Engineer: How does a small helical binder cover exposed leucine and methionine side chains while satisfying the polar groups among them? That is the problem at this site on UPF0223 protein YfdD, from Bacilli.

The target is: MKENYNYPLDLSWSTTEMTEVLSFFNQVEKFYESKVEKEVFLESYNAFKKIVPSKMQEKQLGRDFELSSGYSLYHAVKEVKASGKRFVSADKA

The starting 65-residue binder is: HNPKVSPVLKELIEILTNMLPSKIARLKSLIESGSKSKKTIADIAETKHDIKMAKEAIAELKANQ

Here is the predicted structure of the unmutated complex.
């Protein structure tokens, strides 16, 4: 049982799609909790975007995930895209 | 030796499995309310659908483990 928060998964997605979306949420968690490899993170984000192509739906999922986890999808994606490093984390100040 | 996808599949099964008691309790509450409003009827249908989809997803994921 997840003690801290729930993932905003859509039950209309296939099991493959749910797995890919969860993989992207896990990448965002790693960005905040440790570090991610830029290429791997962006590949998971691209897979997520194919499943959730609507910007409105993406923003809603991001809001729901941030409410439960405290982690911003938008900030994570923005920082990883902007970074010139192979490994990126939120603790870069 | 499990591929890298197996831990995510296990996590997803746990998430869906833990979701079911809440959905079932909500369905029971909606039915016991006795309301026949359009919103309540729609909420009952949606909750039944969610339970069905979650059960089917769990079964499919377990078959793939």
């Amino acid at each position: 049982m997840k003690e801290n928060y729930n993932y905003p998964l859509d039950l209309s997605w296939s099991t493959t799609e749910m797995t890919e979306v969860l993989s992207f949420f896990n990448q965002v968690e790693k960005f905040y909790e440790s570090k991610v490899e830029k290429e791997v993170f962006l590949e998971s984000y691209n897979a997520f975007k194919k499943i959730v192509p609507s910007k409105m739906q993406e923003k809603q999922l991001g809001r729901d995930f941030e409410l439960s986890s405290g982690y911003s999808l938008y900030h994570a994606v923005k920082e990883v895209k902007a970074s010139g490093k192979r490994f990126v984390s939120a603790d870069k100040a | 030796h499990n591929p890298k996808v197996s831990p995510v599949l296990k996590e997803l099964i746990e998430i869906l499995t833990n979701m079911l008691p809440s959905k079932i309790a909500r369905l029971k509450s909606l039915i016991e309310s006795g309301s026949k409003s359009k919103k309540t009827i729609a909420d009952i249908a949606e909750t039944k659908h969610d339970i069905k989809m979650a059960k089917e997803a769990i079964a499919e994921l377990k078959a793939n483990q």

Analyst: All structures and binding outcomes here are computed, with no experiment behind them.

Engineer: Mutate binder histidine 1 to asparagine, proline 7 to alanine and glutamate 11 to glutamine. Does it hold on as well?

Analyst: Yes, better, by prediction, so it becomes the incumbent, the design we build on. On helix 1, Gln11 keeps the hydrogen bond to target Tyr7 and adds one to target Asn26. Its amide both donates and accepts, which may help, though the other mutations, neither making steady contact, could contribute.

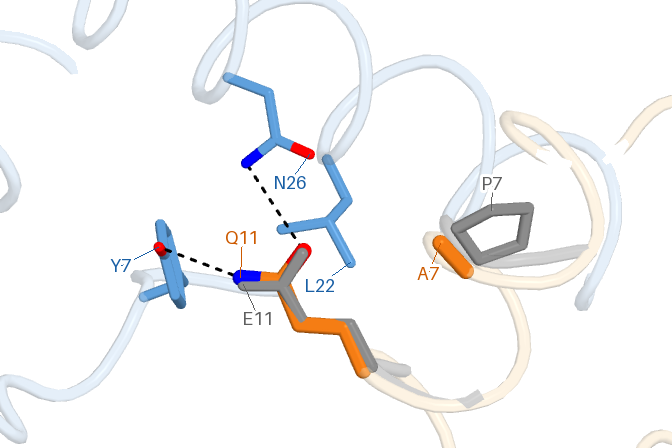
Glutamate 11 to glutamine and proline 7 to alanine, old side chains gray and new orange, with target Tyr7, Leu22 and Asn26 blue. These views use one predicted model apiece and draw its polar contacts as dashes; some don't hold up in repeat predictions, and the text doesn't count them.

Engineer: True or false: valine 8 to serine, glutamine 11 to leucine and leucine 12 to phenylalanine weaken binding.

Analyst: True, predicted binding is far worse, with no reliable placement. All three original residues touch target Leu22, so this may disrupt a shared patch.

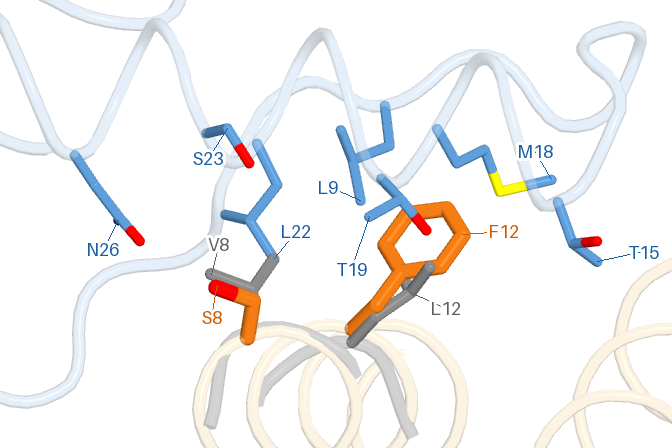
Leucine 12 to phenylalanine and valine 8 to serine, overlaid on the earlier pose by target Met18 and Leu22.

Engineer: Do leucine 9 to arginine, glutamine 11 to aspartate and alanine 57 to lysine cost affinity?

Analyst: Yes, a large loss is predicted. Lys57, on helix 2, hydrogen bonds to the backbone of target Leu11 and Trp13, but the binder shifts, losing position 11's hydrogen bonds and some packing from positions 9, 12 and 19.

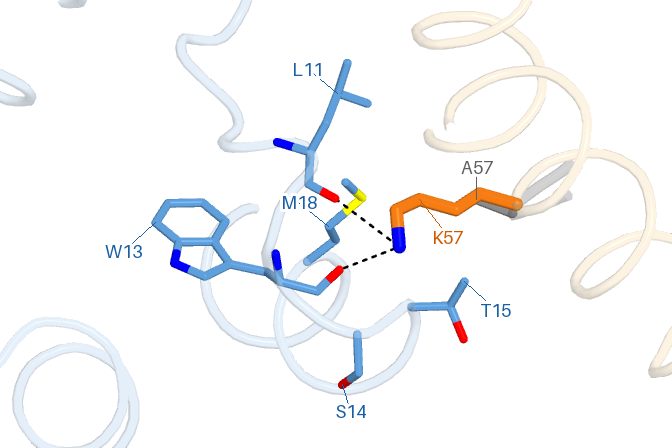
Alanine 57 to lysine, with target Leu11, Trp13 and Thr15.

Engineer: Which way does affinity move with valine 8 to serine, leucine 9 to arginine and alanine 57 to proline?

Analyst: Sharply downward, in a prediction with no dependable pose. Hydrophobic partners for target Leu22 and Thr19 disappear, and proline may distort helix 2.

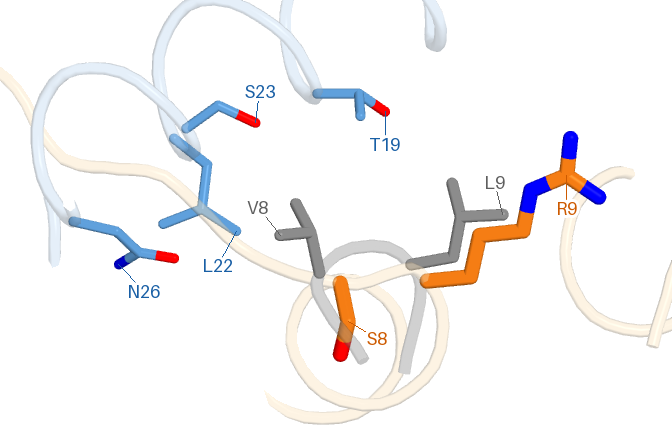
Leucine 9 to arginine and valine 8 to serine, overlaid on the earlier pose by target Thr19 and Leu22.

Engineer: With glutamine 11 to aspartate and alanine 54 to leucine, does the grip last?

Analyst: No, the modelled grip is much weaker. Binder Leu54 packs against target Leu11, but binder Met19 loses that contact. Asp11 forms a salt bridge with target Lys2, yet may be too short for glutamine's hydrogen bonds.

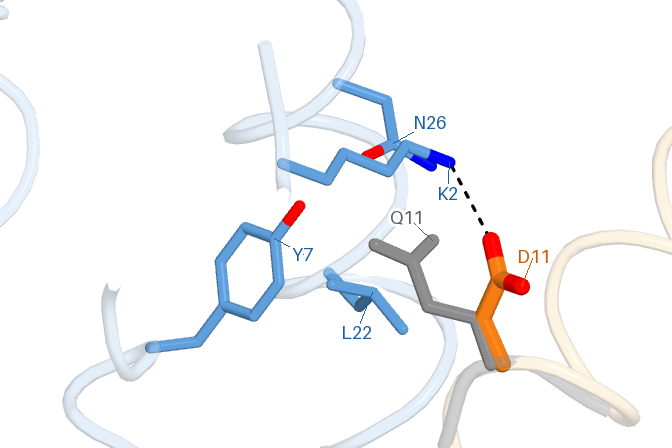
Glutamine 11 to aspartate, with target Lys2, Tyr7 and Asn26.

Engineer: True or false: asparagine 1 to histidine, leucine 9 to arginine and glutamine 11 to aspartate impair binding.

Analyst: True, severely, as computed. Position 1 still makes no steady contact, while Arg9 and Asp11 only graze target Thr19 and Leu22. Lost packing and hydrogen bonds are plausible causes.

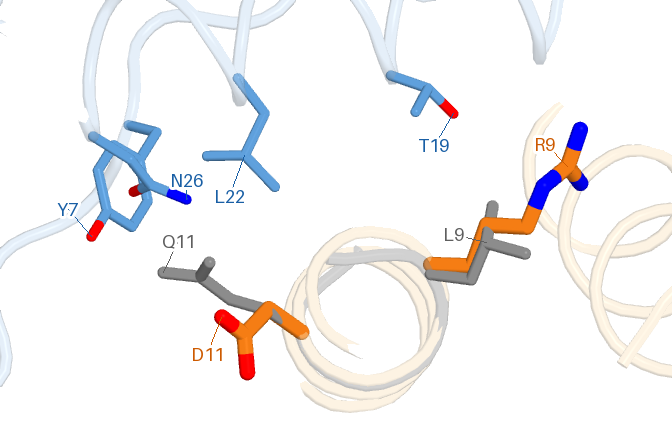
Glutamine 11 to aspartate and leucine 9 to arginine, with target Tyr7, Thr19 and Leu22.

Engineer: Is affinity lost with leucine 9 to lysine, aspartate 50 to serine and leucine 61 to glutamine?

Analyst: Yes, predicted affinity falls steeply. Gln61 still meets target Thr15, but Lys9 and Ser50 scarcely reach target Thr19 and Leu11, and binder Leu16 loses its packing against target Met18.

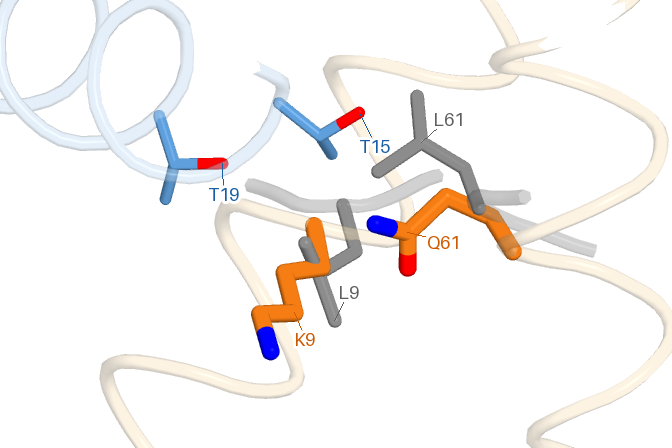
Leucine 61 to glutamine and leucine 9 to lysine, with target Thr15 and Thr19.

Engineer: Predict the direction for valine 8 to leucine and leucine 9 to glutamine.

Analyst: Upward; expected affinity rises, making this the incumbent. Valine reaches only target Leu22, whereas the longer leucine also covers target Thr19 and Ser23. That may outweigh reduced packing at binder positions 9, 12 and 16, and Gln11's lost bond to target Asn26.

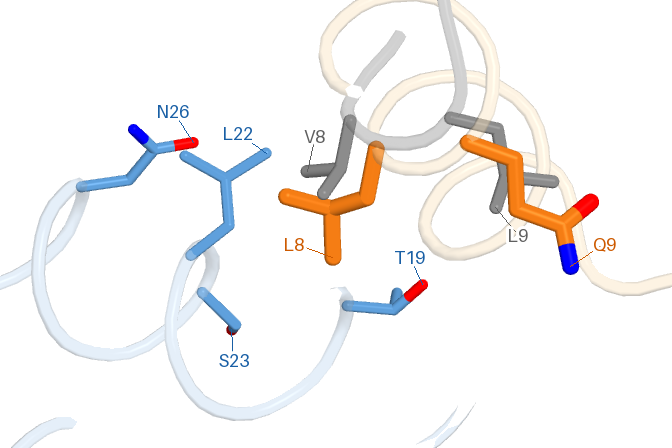
Valine 8 to leucine and leucine 9 to glutamine, with target Thr19, Leu22 and Ser23.

Engineer: Does it hold as well with leucine 16 to methionine, alanine 57 to aspartate and glutamate 60 to arginine?

Analyst: No, far less well by prediction, and its placement is uncertain. The glutamate that hydrogen bonds to target Thr15 is gone, and Asp57 may put charge beside target Met18.

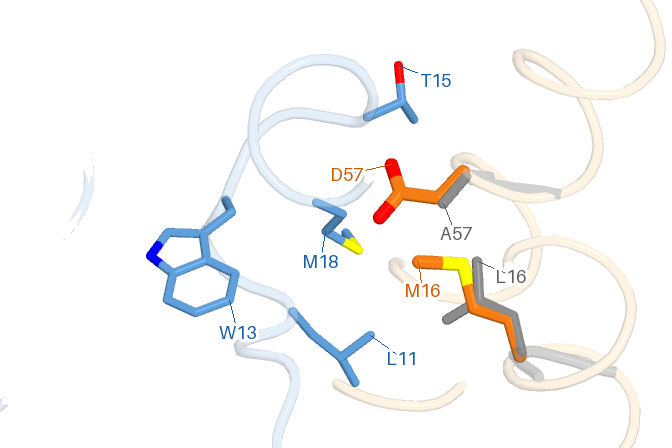
Leucine 16 to methionine and alanine 57 to aspartate, overlaid on the earlier pose by target Thr15 and Met18.

Engineer: True or false: binding suffers with asparagine 2 to proline, leucine 8 to serine and glutamine 11 to glutamate.

Analyst: True, modelled binding suffers greatly. Position 2 stays off the interface and Glu11 keeps glutamine's contacts, so suspicion falls on Ser8, which only brushes the surface leucine covers.

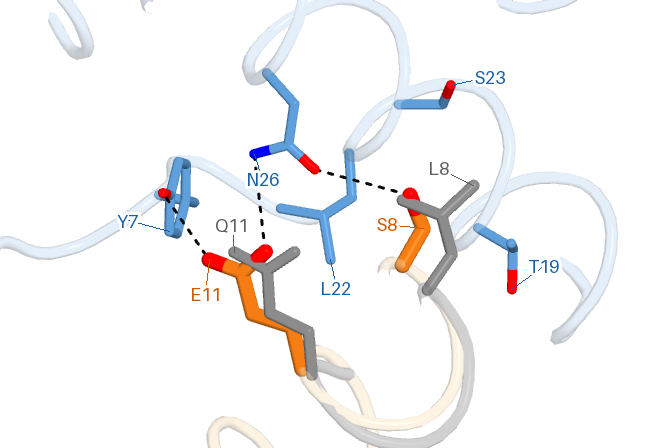
Glutamine 11 to glutamate and leucine 8 to serine, with target Tyr7 and Leu22.

Engineer: Do leucine 8 to serine and glutamine 11 to serine reduce affinity?

Analyst: Yes, heavily, in the prediction. The binder shifts and the bond to target Tyr7 disappears. Both serines seem too small to cover target Leu22.

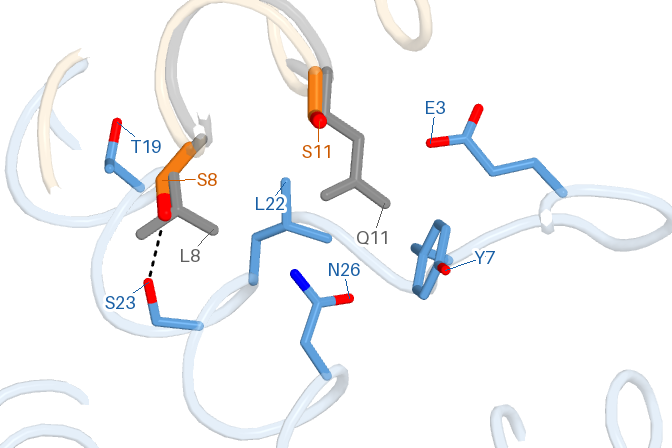
Leucine 8 and glutamine 11 to serine, with target Tyr7 and Leu22.

Engineer: Where do leucine 8 to asparagine and glutamine 11 to isoleucine send affinity?

Analyst: Far downward, as computed. Asn8 hydrogen bonds to target Asn26 and binder Leu12 gains packing. Apparently that cannot replace the bond to target Tyr7, leucine 8's broader coverage and binder Ile15's contact with target Leu22.

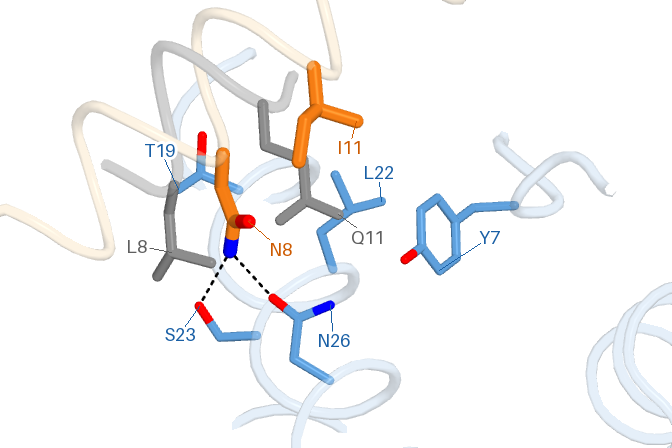
Leucine 8 to asparagine and glutamine 11 to isoleucine, with target Tyr7, Leu22 and Asn26.

Engineer: Does the hold survive glutamine 11 to arginine, leucine 12 to phenylalanine and methionine 19 to arginine?

Analyst: No, the predicted hold is far weaker, with no trustworthy pose. Added bulk and charge may suit target Leu22, Met18 and Leu11 poorly.

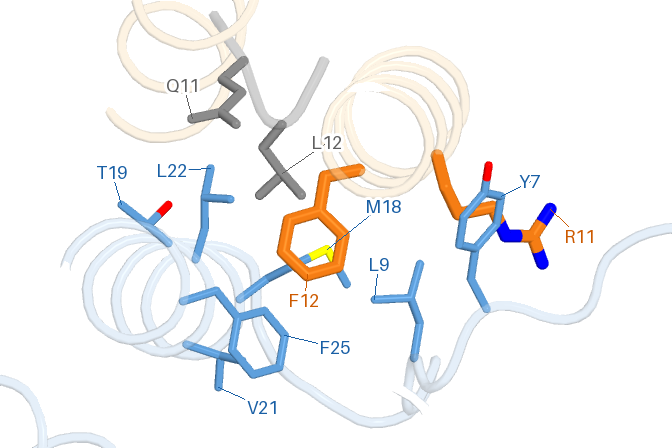
Leucine 12 to phenylalanine and glutamine 11 to arginine, with target Tyr7, Met18 and Leu22.

Engineer: True or false: with glutamine 11 to aspartate and isoleucine 15 to phenylalanine, the design binds less well than the incumbent.

Analyst: True, predicted binding is much poorer. On helix 1, Phe15 keeps isoleucine's contact with target Tyr7 and reaches target Asn6 and Leu9, but leaves target Leu22. Asp11 only skims that leucine and lacks the hydrogen bond to the tyrosine. The new loop contacts seem insufficient compensation.

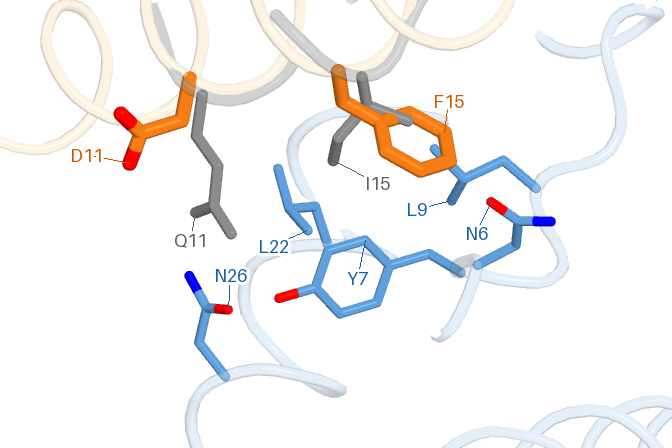
Isoleucine 15 to phenylalanine and glutamine 11 to aspartate, with target Asn6, Tyr7, Leu9 and Leu22.

Engineer: Does the design lose affinity with leucine 8 to methionine and leucine 12 to histidine?

Analyst: Yes, a great deal by prediction, and no convincing arrangement emerges. Polar histidine may be a poor substitute against target Met18, though its effect cannot be separated from the mutation at position 8.

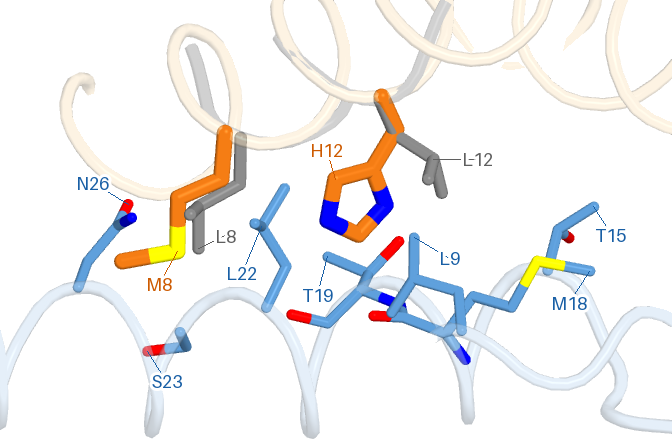
Leucine 8 to methionine and leucine 12 to histidine, overlaid on the earlier pose by target Met18, Thr19 and Leu22.

Engineer: Which way do leucine 8 to histidine, glutamine 11 to leucine and leucine 61 to asparagine shift affinity?

Analyst: Downward, with a large predicted drop and no settled placement. The leucines lying against target Leu22 and Thr15 become polar, while position 11 loses the amide that bonds to target Tyr7. Any of these could contribute.

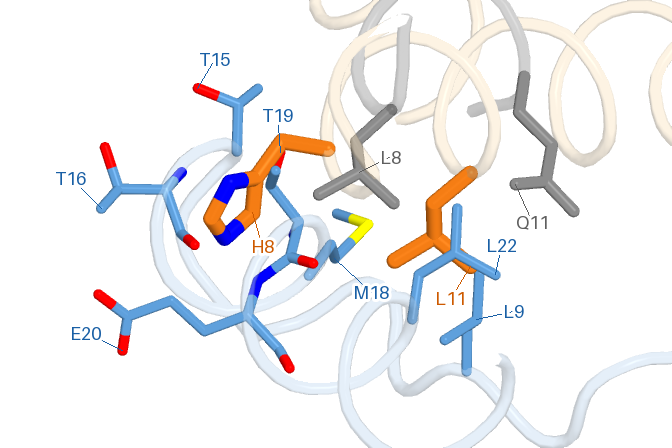
Leucine 8 to histidine and glutamine 11 to leucine, overlaid on the earlier pose by target Thr19 and Leu22.

Engineer: With leucine 8 to phenylalanine, leucine 16 to glycine and glutamate 60 to leucine, does it hold on as before?

Analyst: No, the computed hold is far weaker, and the pose is unreliable. Phenylalanine may crowd target Leu22, glycine may loosen helix 1, and leucine's side chain cannot make glutamate's hydrogen bond to target Thr15.

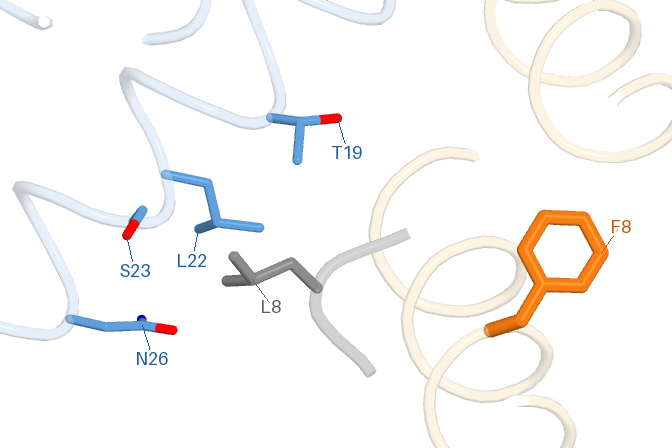
Leucine 8 to phenylalanine, overlaid on the earlier pose by target Thr19, Leu22 and Ser23.

Engineer: True or false: glutamine 9 to isoleucine, proline 21 to alanine and methionine 53 to asparagine weaken binding.

Analyst: False; predicted binding improves, and this becomes the incumbent. On helix 2, Met53 only grazes target Leu11, whereas Asn53 rests against it and hydrogen bonds to its backbone. Binder Leu12 regains target Thr19 and Leu22, and binder Leu16 regains target Met18. The amide plausibly suits an exposed loop backbone, though Ile9 and Ala21, neither in steady contact, may help indirectly.

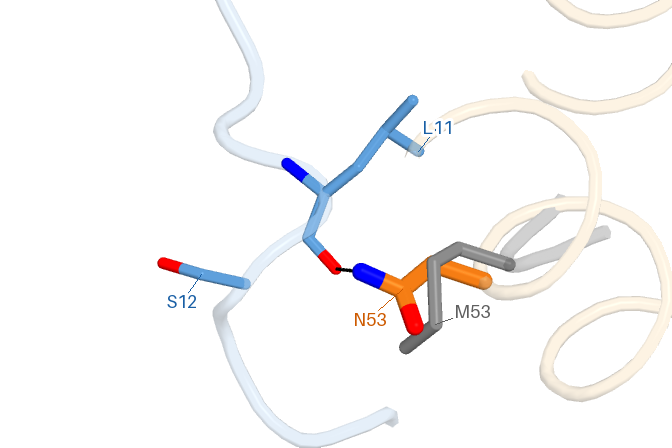
Methionine 53 to asparagine, with target Leu11 and Ser12.

Engineer: Which design is best overall?

Analyst: That one, with a confidently modelled interface and far better predicted binding than the start. It carries Asn1, Ala7, Leu8, Ile9, Gln11, Ala21 and Asn53.

Its sequence is: NNPKVSALIKQLIEILTNMLASKIARLKSLIESGSKSKKTIADIAETKHDIKNAKEAIAELKANQ

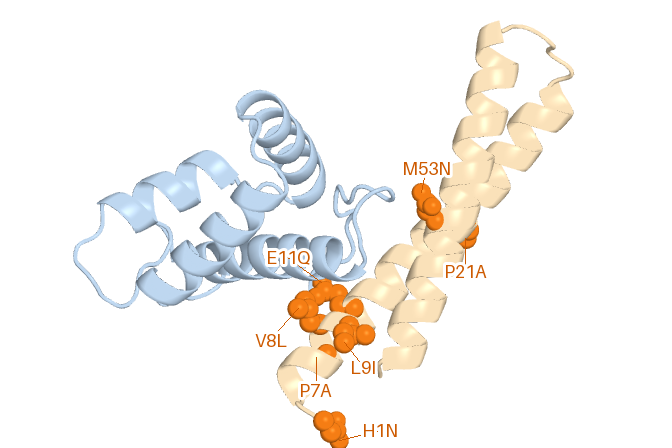
The final complex, target pale blue and binder pale orange, with side chains that differ from the start as orange spheres.

Engineer: What does this target want from a binder?

Analyst: The predictions favor an aliphatic face on helix 1, with binder Leu8, Leu12, Ile15 and Leu16 covering the patch around target Met18 and Leu22. Binder Met19, Asp50 and Ala54 meet target Leu11, and binder Leu61 meets target Thr15. Around that packing, they favor hydrogen bonds from binder Gln11 to target Tyr7, Asn53 to the target's Leu11 backbone, and Glu60 to target Thr15.

They argue against polar residues at binder position 8, positive charge at 9, short or purely hydrophobic side chains at 11, and aromatic rings at 8, 12 or 15. Every design changes several positions together, so each preference remains an inference.